Heavy-chain mutations at a helix and strand surface of a Gluconobacter antibiotic biosynthesis monooxygenase

The target is an antibiotic biosynthesis monooxygenase from Gluconobacter, and the binder is an antibody Fv with a heavy and a light chain. Residues are numbered sequentially along each chain as shown.

Target sequence: MSHAACVVAILTVSSDQARELELELVRCIVASRAEEGCQRYVISRDQDHAGRFTAEERWASTEAFEQHLETPHFRSLAALLDRLGASVQLMKVTPLDEISDAI

Starting antibody, heavy and light chains: VH: EVQLVESGGGLVQPGGSLRLSCAASGFKRVFGYMHWVRQAPGKGLEWVASIRMADGKTYYADSVKGRFTISADTSKNTAYLQMNSLRAEDTAVYYCARDGYPRDSAFIDYWGQGTLVTVSS VL: DIQMTQSPSSLSASVGDRVTITCRASQSIGSYLAWYQQKPGKAPKLLIYSASSLQSGVPSRFSGSRSGTDFTLTISSLQPEDFATYYCQQYATKLLTFGQGTKVEIK

Computed backbone of the complex, before any changes:
């Protein structure tokens, strides 16, 4: 049994590249939400910093997250991030309201 | 320019330990894999270990499982190989390698120049 | 584990020759196969990935092909700089394996 995989990412590009990245992110949202293991997939634009975006993701398992990284739509996003020289911070997280009551 | 620079090789006695480092520059690896591949003198290439950068999952060849540990520090853009309980058959040049993600996973698109590990009495 | 059987282990050839090197996988690996070139004292260099995709900067005289579990690296007209050892590598699983290598020597 795999536990759910929760991920928060911060993506940063220069302000003149923001629109190109945003268009690809919107395409990636639609495709990612259609994946079988996707339980949450929300990407937001930073209101105070052009070119900065956050992703909040929940996957049914670590295997589902792994498979997501291998999809054509994510690989296309990853290739764009490389070409733009984007900064990527990736955090594997545990939502505080989802902590198990195990004793 | 993409560069991978290995360090930490040297002469060590059987049963000893060494820690190899691989400093990456010209890219930052958040996704995809980093690998260690070795080549004994006059011999072919042998995969040793891999780490998936996004979640830290690791994979090992049977010949090193339980003795070697691959790790990465993304803040330093550096991968490591901790080698314990070294044997004479571990003598090799150790290459750090980057996969070709996002084009495809796990084929190697860049190699370091290698660091020599000699395990000898 | 997937075994990669590479043949021949060595060959002698002249400049201008067409050279072929084969790898056979012990089970189906799809097109998840790469070819590397290694010159003495140097690190390996990627030539081909996905069985037939040429890496950027690699001369077009290099090509790769697949037939089932058989994979071929072809050098259409051997050049002096092509005398080296060539390795195949499967990446269909997370447990990577290499062929044993083929040394191409000047005749």
């Amino acid at each position: 049994m795999s536990h759910a995989a929760c991920v928060v990412a911060i993506l940063t590009v220069s302000s003149d590249q923001a629109r190109e990245l945003e268009l690809e992110l919107v395409r990636c949202i639609v495709a990612s939400r259609a994946e079988e293991g996707c339980q949450r997939y929300v990407i937001s634009r930073d209101q105070d910093h052009a070119g900065r975006f956050t992703a909040e993701e929940r996957w049914a398992s670590t295997e589902a997250f792994e498979q997501h990284l291998e999809t054509p739509h994510f690989r296309s996003l990853a290739a764009l991030l490389d070409r733009l020289g984007a900064s990527v911070q990736l955090m594997k997280v545990t939502p505080l309201d989802e902590i198990s009551d195990a004793i | 320019e993409v560069q991978l620079v290995e360090s930490g090789g040297g002469l060590v006695q059987p049963g000893g330990s060494l820690r190899l480092s691989c400093a990456a520059s010209g890219f930052k690896r958040v996704f995809g894999y980093m690998h260690w591949v070795r080549q004994a003198p006059g011999k072919g290439l042998e995969w040793v270990a891999s780490i998936r950068m996004a979640d830290g999952k690791t994979y090992y060849a049977d010949s090193v499982k339980g003795r070697f540990t691959i790790s990465a520090d993304t803040s330093k853009n550096t991968a490591y190989l901790q080698m314990n309980s070294l044997r004479a058959e571990d003598t090799a040049v150790y290459y750090c390698a980057r996969d070709g993600y996002p084009r495809d996973s796990a084929f190697i698109d860049y190699w370091g120049q290698g660091t020599l590990v000699t395990v000898s009495s | 584990d997937i075994q990669m059987t590479q043949s021949p282990s060595s060959l002698s050839a002249s400049v201008g020759d067409r050279v072929t090197i084969t790898c056979r996988a012990s089970q189906s690996i799809g097109s998840y196969l790469a070819w590397y070139q290694q010159k003495p004292g140097k690190a390996p260099k990627l030539l081909i990935y996905s069985a037939s995709s040429l890496q950027s900067g690699v001369p077009s005289r290099f090509s790769g092909s697949r037939s089932g579990t058989d994979f071929t690296l072809t050098i259409s007209s051997l050049q002096p700089e092509d005398f080296a050892t060539y390795y195949c590598q499967q990446y269909a699983t997370k447990l990577l394996t290499f062929g044993q290598g083929t040394k191409v020597e000047i005749k």

All structures and binding outcomes described here are computational estimates based on predicted interfaces; none has been measured. The modelled site on the target combines helical residues, among them Glu63, Phe65, Glu66, Leu69, Glu70, Phe74, Arg75, Ala78, Ala79, Leu81 and Asp82, with strand residues Val88, Leu90 and Lys92. It is therefore a greasy surface edged by acidic side chains, with basic Arg75 and Lys92 among them. In the starting antibody, the listed contacts all come from the heavy chain. Val30 and Phe31 cover hydrophobic target residues, Arg52 pairs with target Glu66, Ala54 bonds through its backbone to target Lys92, and the loop from Tyr101 to Ser105 lies against the helices around target Leu69 and Arg75. Each mutant below is compared with the incumbent, the best design at that point, which is at first the starting antibody.

The first mutant carries heavy R103N/D104Y. In the incumbent, heavy Arg103 makes a backbone hydrogen bond to target Arg75, and heavy Asp104 forms a salt bridge with the same residue. The model suggests that R103N/D104Y leaves affinity for the target far lower than before. No reliable pose emerges, so new contacts cannot be read. A likely contributor is the loss of the negative charge at position 104, since tyrosine cannot form a salt bridge with arginine, but the two mutations are not separated. The incumbent stays.

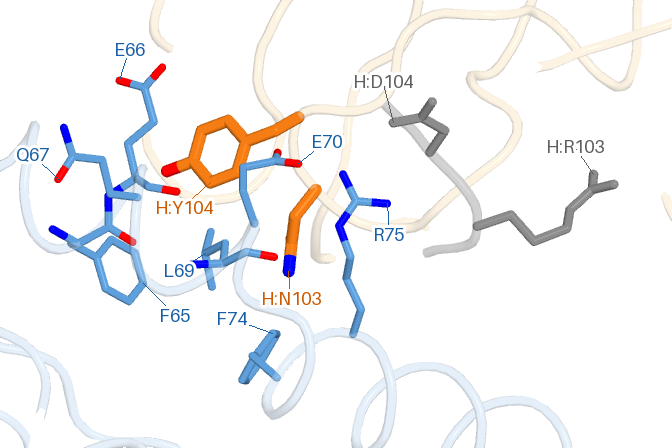
Close-up of heavy R103N/D104Y laid onto the incumbent's pose, with the old side chains gray, the new ones orange and target residues, including Glu70 and Arg75, blue. Throughout, dashed lines are the polar contacts of just the one model drawn; the text follows the consensus of the predictions, so the two can differ.

The next mutant combines heavy R52Y/Y59R. Heavy Arg52 packs against target Glu66 and forms a salt bridge with it, while heavy Tyr59 only grazes that residue. In the presence of R52Y/Y59R, predicted binding to the target appears greatly diminished. The binding mode is not resolved with any confidence. Tyrosine at position 52 cannot replace the lost positive charge beside an acidic residue, which may explain part of the loss; the arginine placed at 59 does not make up for it. The incumbent is unchanged.

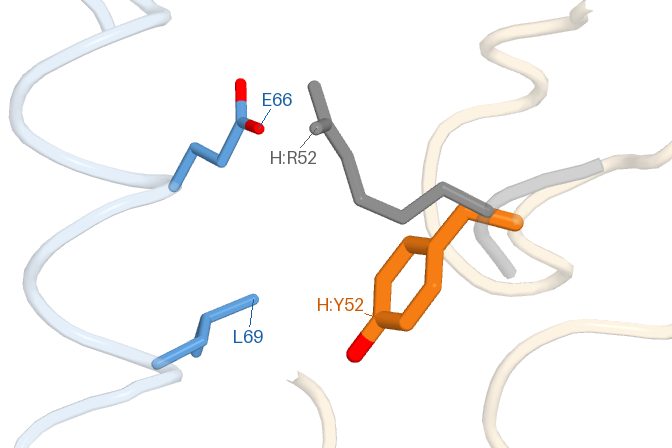
Close-up of heavy R52Y laid onto the incumbent's pose, with target Glu66 and Leu69.

Heavy V30F/Y101F alters two hydrophobic contact points. Heavy Val30 packs on target Val88 and Leu90. Heavy Tyr101 packs on target Leu69, Phe74 and Ala78, and its side chain hydrogen-bonds to the backbone of Leu69. Introduced into the running best, V30F/Y101F produces a large predicted loss in binding to the target. The model does not settle on a trustworthy arrangement. Phenylalanine keeps the aromatic ring at 101 but lacks the hydroxyl, so the missing hydrogen bond is a plausible factor, although the larger side chain at 30 may matter as well. The starting antibody remains the incumbent.

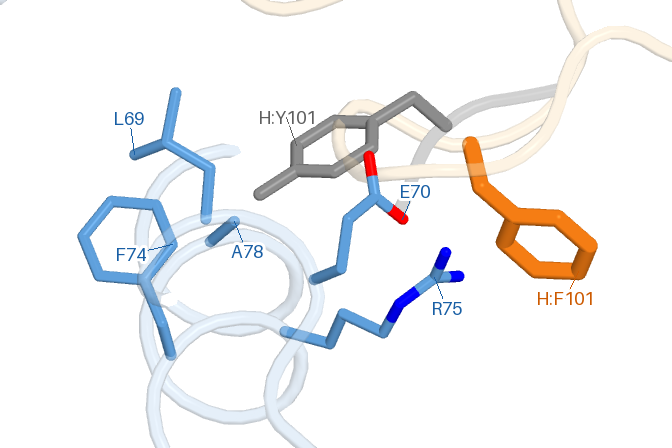
Close-up of heavy Y101F laid onto the incumbent's pose, with target Leu69, Phe74, Arg75 and Ala78 among the residues drawn.

Heavy R103G is made alone. Heavy Arg103 touches target Arg75 through a backbone hydrogen bond, and its side chain has no listed contact. When R103G is introduced into the running best, binding to the target is predicted to be severely weakened. The placement of the mutant is too uncertain to interpret. Glycine still has the backbone groups needed for such a bond, so the recorded contacts do not explain the result. The mutation is not kept.

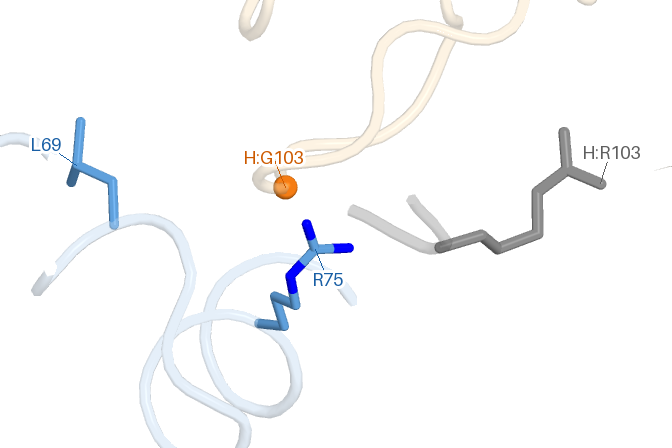
Close-up of heavy R103G laid onto the incumbent's pose, with target Leu69 and Arg75.

Heavy V30I/Y59E comes next. As before, heavy Val30 packs on target Val88 and Leu90, and heavy Tyr59 makes only marginal contact with target Glu66. Under the V30I/Y59E variant, interaction with the target is predicted to be favoured. The pose shifts: heavy Ile30 packs on target Leu81, Ala86 and Val88 and makes a backbone hydrogen bond to Asp82, while heavy Arg29 gains a salt bridge with Asp82 and heavy Lys28 a hydrogen bond to the backbone of Ala86. The packing of heavy Arg52 on Glu66 and the backbone bond of heavy Arg103 are lost. Heavy Glu59 has no steady contact. The larger aliphatic side chain at 30 probably suits this greasy patch, but the pair does not show which mutation brings the gain. Both are carried forward in the new incumbent.

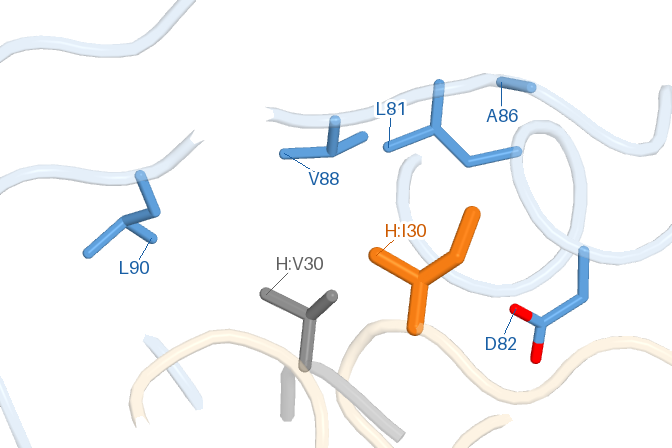
Close-up of heavy V30I, with target Leu81, Asp82, Ala86, Val88 and Leu90.

Heavy E59Y restores the original tyrosine while keeping Ile30. Heavy Glu59 has no steady target contact to lose. The model suggests that E59Y leaves affinity for the target lower than before. Heavy Tyr59 gains no steady contact either, yet the surroundings change: heavy Arg52 packs on target Glu66 again, and heavy Asp55 and Ser105 gain hydrogen bonds to Lys92 and Glu70, while the contacts of heavy Lys28 and Arg29 near Ala86 and Asp82 disappear. This isolates a preference for glutamate over tyrosine at 59 in this background, though the contacts give no direct reason. Glu59 stays.

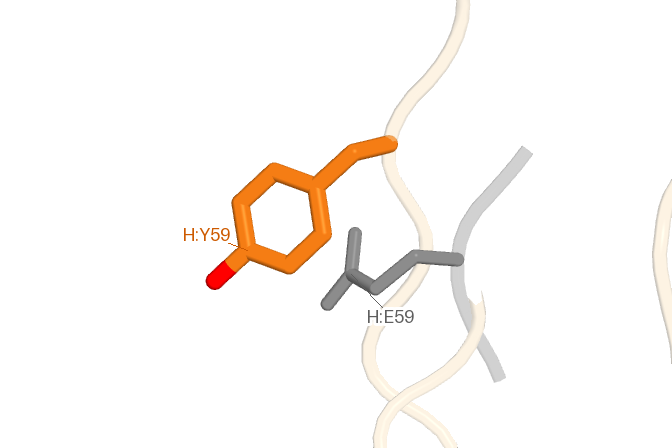
Close-up of heavy E59Y, with no target residue close enough to be drawn.

Heavy I30V/P102L pairs a return to valine with a change in the third loop. Heavy Ile30 packs on target Leu81, Ala86 and Val88, and heavy Pro102 packs on Arg75, Ala78 and Ala79 while making a backbone hydrogen bond to Arg75. In the presence of I30V/P102L, predicted binding to the target appears sharply diminished. No dependable pose is available. Leucine is greasy like proline but larger and more flexible, so it may fit poorly against the small alanines; the smaller side chain at 30 could also contribute. The incumbent is retained.

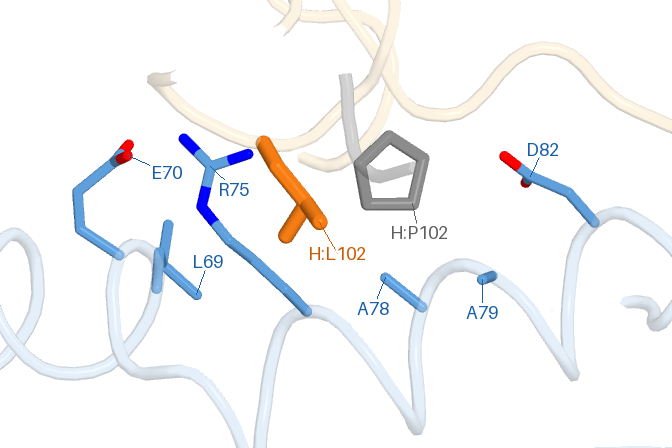
Close-up of heavy P102L laid onto the incumbent's pose, with target Arg75, Ala78 and Ala79 among the residues drawn.

Heavy G32K replaces a glycine that has no steady target contact. Introduced into the running best, G32K produces a large predicted loss in binding to the target. The model offers no secure view of the altered interface. Lysine adds a long, charged side chain where there was none, and crowding is a reasonable suspicion. Gly32 is kept.

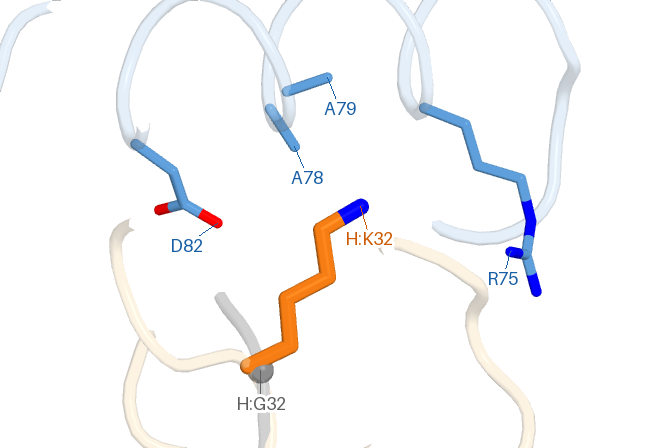
Close-up of heavy G32K laid onto the incumbent's pose, with target Arg75, Ala78, Ala79 and Asp82.

Heavy F31A/Y101L trims two aromatic residues. Heavy Phe31 packs on target Leu69, Phe74, Ala78, Leu81 and Leu90, and heavy Tyr101 packs on Arg75 while hydrogen-bonding to the backbone of Leu69. When F31A/Y101L is introduced into the running best, binding to the target is predicted to be greatly weakened. The resulting geometry cannot be trusted. Alanine offers far less hydrophobic surface and leucine has no hydroxyl, so either change could be costly. Neither is adopted.

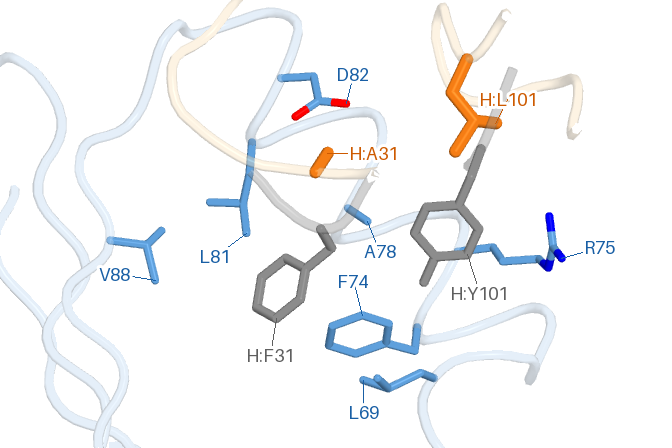
Close-up of heavy F31A/Y101L laid onto the incumbent's pose, with target Leu69, Phe74, Arg75 and Leu81 among the residues drawn.

Heavy D55Q/Y101M follows. Heavy Asp55 packs on target Lys92 but also lies near Glu66, which has the same charge; heavy Tyr101 keeps the contacts just described. Under the D55Q/Y101M variant, interaction with the target is predicted to be strongly disfavoured. There is no clear pose to examine. Methionine, like phenylalanine and leucine, cannot supply the tyrosine's hydrogen bond, which may be what matters, but the effect of glutamine at 55 remains unknown. The incumbent stands.

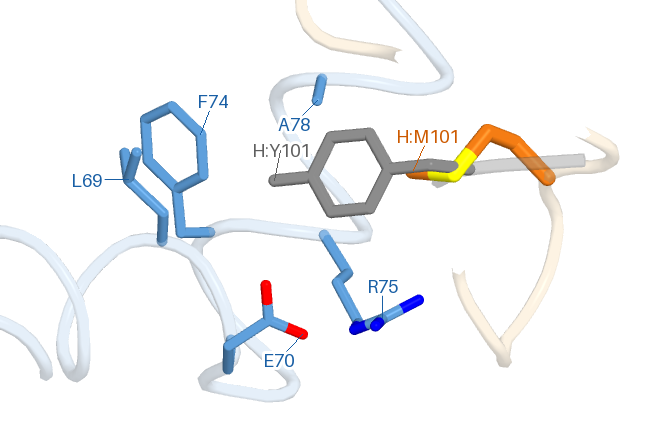
Close-up of heavy Y101M laid onto the incumbent's pose, with target Leu69, Phe74 and Arg75 among the residues drawn.

Heavy D55T changes position 55 alone, replacing the aspartate that sits near target Glu66. The model suggests that D55T leaves affinity for the target much higher than before. Heavy Thr55 packs on target Phe65 and Glu66 and hydrogen-bonds to Glu66. Heavy Arg52 gains a salt bridge with Glu70 and packs on Glu66, and heavy Lys57 forms a salt bridge with Glu63, while the contacts of heavy Lys28 and Arg29 near Asp82 are lost. Removing a negative charge beside an acidic residue probably relieves repulsion. D55T joins V30I and Y59E in the new incumbent.

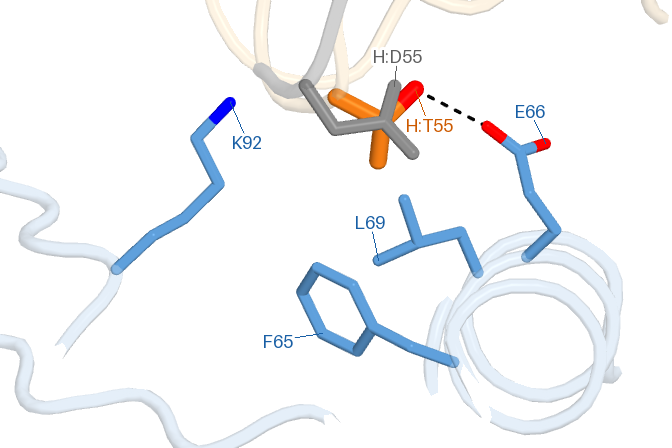
Close-up of heavy D55T, with the old binder laid onto the new pose and target Phe65, Glu66, Leu69 and Lys92 drawn.

Heavy I30V/G32K is made in this new background, where heavy Ile30 packs on target Val88 and Leu90 and heavy Gly32 has no steady contact. In the presence of I30V/G32K, predicted binding to the target appears drastically diminished. The interface cannot be placed reliably. The bulk and charge of lysine at 32 again offer a possible reason, though valine at 30 is not excluded. The incumbent is unaltered.

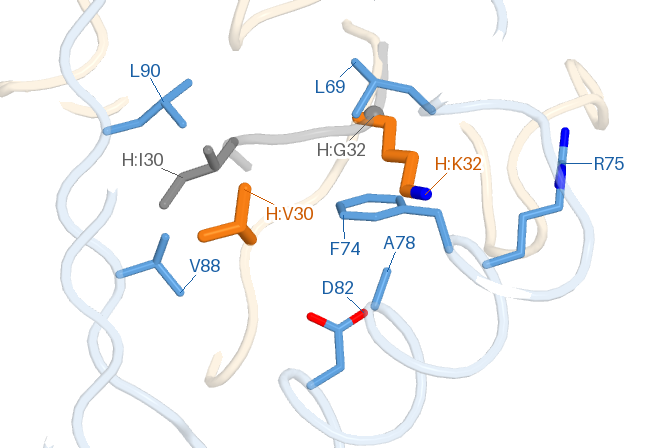
Close-up of heavy I30V/G32K laid onto the incumbent's pose, with target Arg75, Asp82, Val88 and Leu90 among the residues drawn.

Heavy P102A tests position 102 alone. Heavy Pro102 packs on target Arg75, Ala78 and Ala79 and makes a backbone hydrogen bond to Arg75. Introduced into the running best, P102A produces a large predicted loss in binding to the target. Here the pose is readable: heavy Ala102 touches only Ala79, heavy Phe31 no longer packs on Leu69, and the salt bridge between heavy Lys57 and Glu63 is gone. New contacts from heavy Thr55 to Lys92 and heavy Tyr101 to Ala78 do not compensate. The smaller alanine probably covers too little of the surface. Pro102 remains.

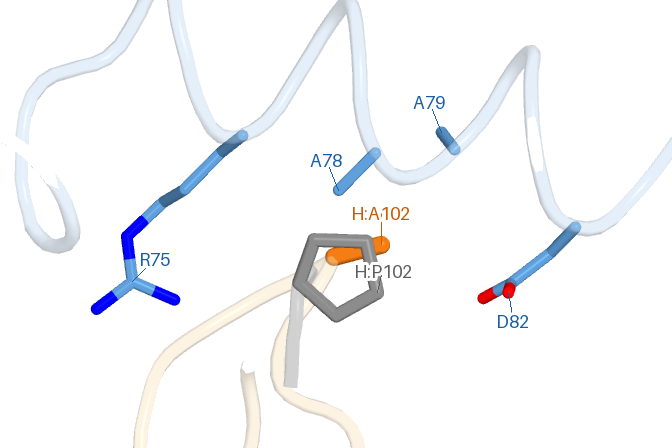
Close-up of heavy P102A, with target Arg75, Ala78, Ala79 and Asp82.

Heavy G32K/A106S alters two residues that have no steady target contact. When G32K/A106S is introduced into the running best, binding to the target is predicted to be severely weakened. Nothing firm can be said about the new contacts. Alanine to serine is a small change, so lysine at 32 is the likelier source of trouble, but the pair leaves this open. Both mutations are dropped.

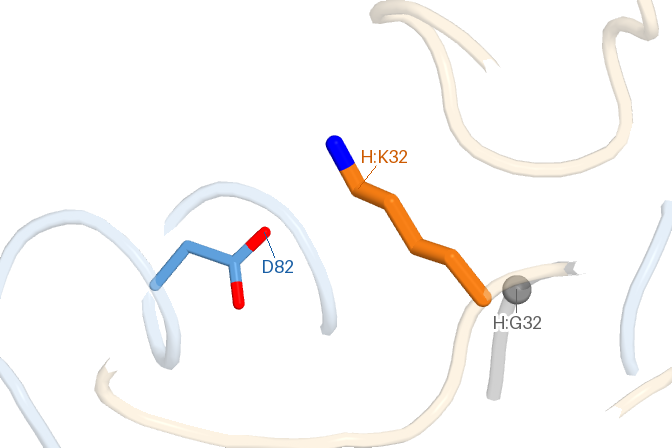
Close-up of heavy G32K laid onto the incumbent's pose, with target Asp82.

Heavy K28S/R103G revisits position 103. Heavy Lys28 has no steady contact in this background, and heavy Arg103 makes its backbone hydrogen bond to target Arg75. Under the K28S/R103G variant, interaction with the target is predicted to be essentially unaffected. Heavy Ser28 hydrogen-bonds to Asp82 and heavy Gly103 keeps the backbone bond to Arg75. Heavy Met53 and Thr74 gain hydrogen bonds to Lys92 and the backbone of Leu90, while heavy Lys57 loses its salt bridge with Glu63. These gains and losses may offset one another. With no clear advantage, the incumbent is kept.

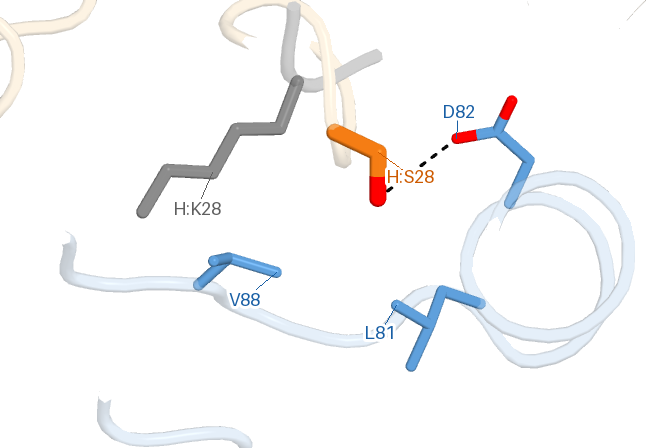
Close-up of heavy K28S, with the old binder laid onto the new pose and target Leu81, Asp82 and Val88 drawn.

Heavy K28S/G32K again involves two positions without steady target contact. The model suggests that K28S/G32K leaves affinity for the target far lower than before. The predicted pose is not dependable. Since serine at 28 is tolerated alongside R103G, the bulky charge at 32 is the more likely cause, though not a proven one. The incumbent is not replaced.

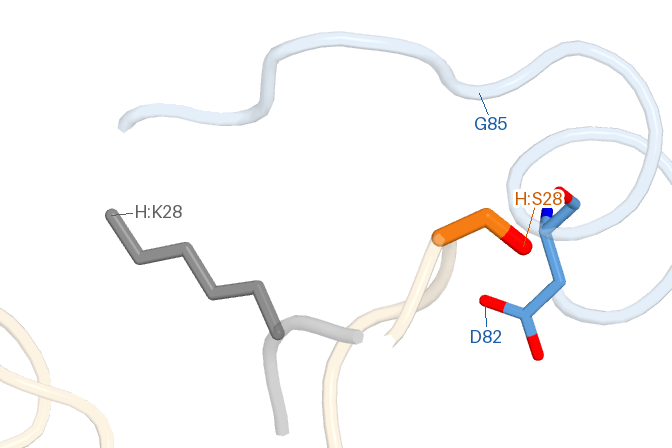
Close-up of heavy K28S laid onto the incumbent's pose, with target Asp82 and Gly85.

The best design overall is therefore the starting antibody with heavy V30I/D55T/Y59E, and its predicted binding is far stronger than that of the start.

Best design, heavy and light chains: VH: EVQLVESGGGLVQPGGSLRLSCAASGFKRIFGYMHWVRQAPGKGLEWVASIRMATGKTEYADSVKGRFTISADTSKNTAYLQMNSLRAEDTAVYYCARDGYPRDSAFIDYWGQGTLVTVSS VL: DIQMTQSPSSLSASVGDRVTITCRASQSIGSYLAWYQQKPGKAPKLLIYSASSLQSGVPSRFSGSRSGTDFTLTISSLQPEDFATYYCQQYATKLLTFGQGTKVEIK

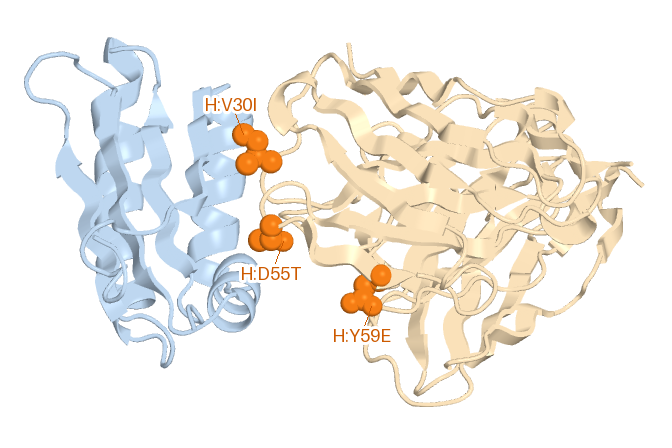
The whole final complex, with the target pale blue, the binder pale orange and the side chains that differ from the start shown as orange spheres.

For this target, the predictions favor a heavy chain that matches a greasy centre and an acidic edge. Positions 30 and 31 face the hydrophobic residues: isoleucine at 30 and phenylalanine at 31 are the favored choices, although neither has been tested apart from other mutations. Tyrosine at 101 combines ring packing with a hydrogen bond to target Leu69; phenylalanine, leucine and methionine all accompany large losses, each alongside a second mutation. Proline at 102 has firmer support, because alanine alone is costly.

Toward target Glu63, Glu66 and Glu70, the predictions favor positive or uncharged polar side chains: arginine at 52, lysine at 57 and threonine at 55, where removing aspartate gives the clearest single gain. Glutamate at 59 is preferred to tyrosine for reasons the contacts do not show, so not every acidic residue nearby is harmful. Glycine at 32 is best left alone, as lysine there accompanies a large loss every time, including once by itself. Position 103 depends on its background: glycine is costly in the starting antibody but tolerated later together with K28S. Above all, the predictions advise against negative charge at 55, bulk at 32 and loss of the proline at 102.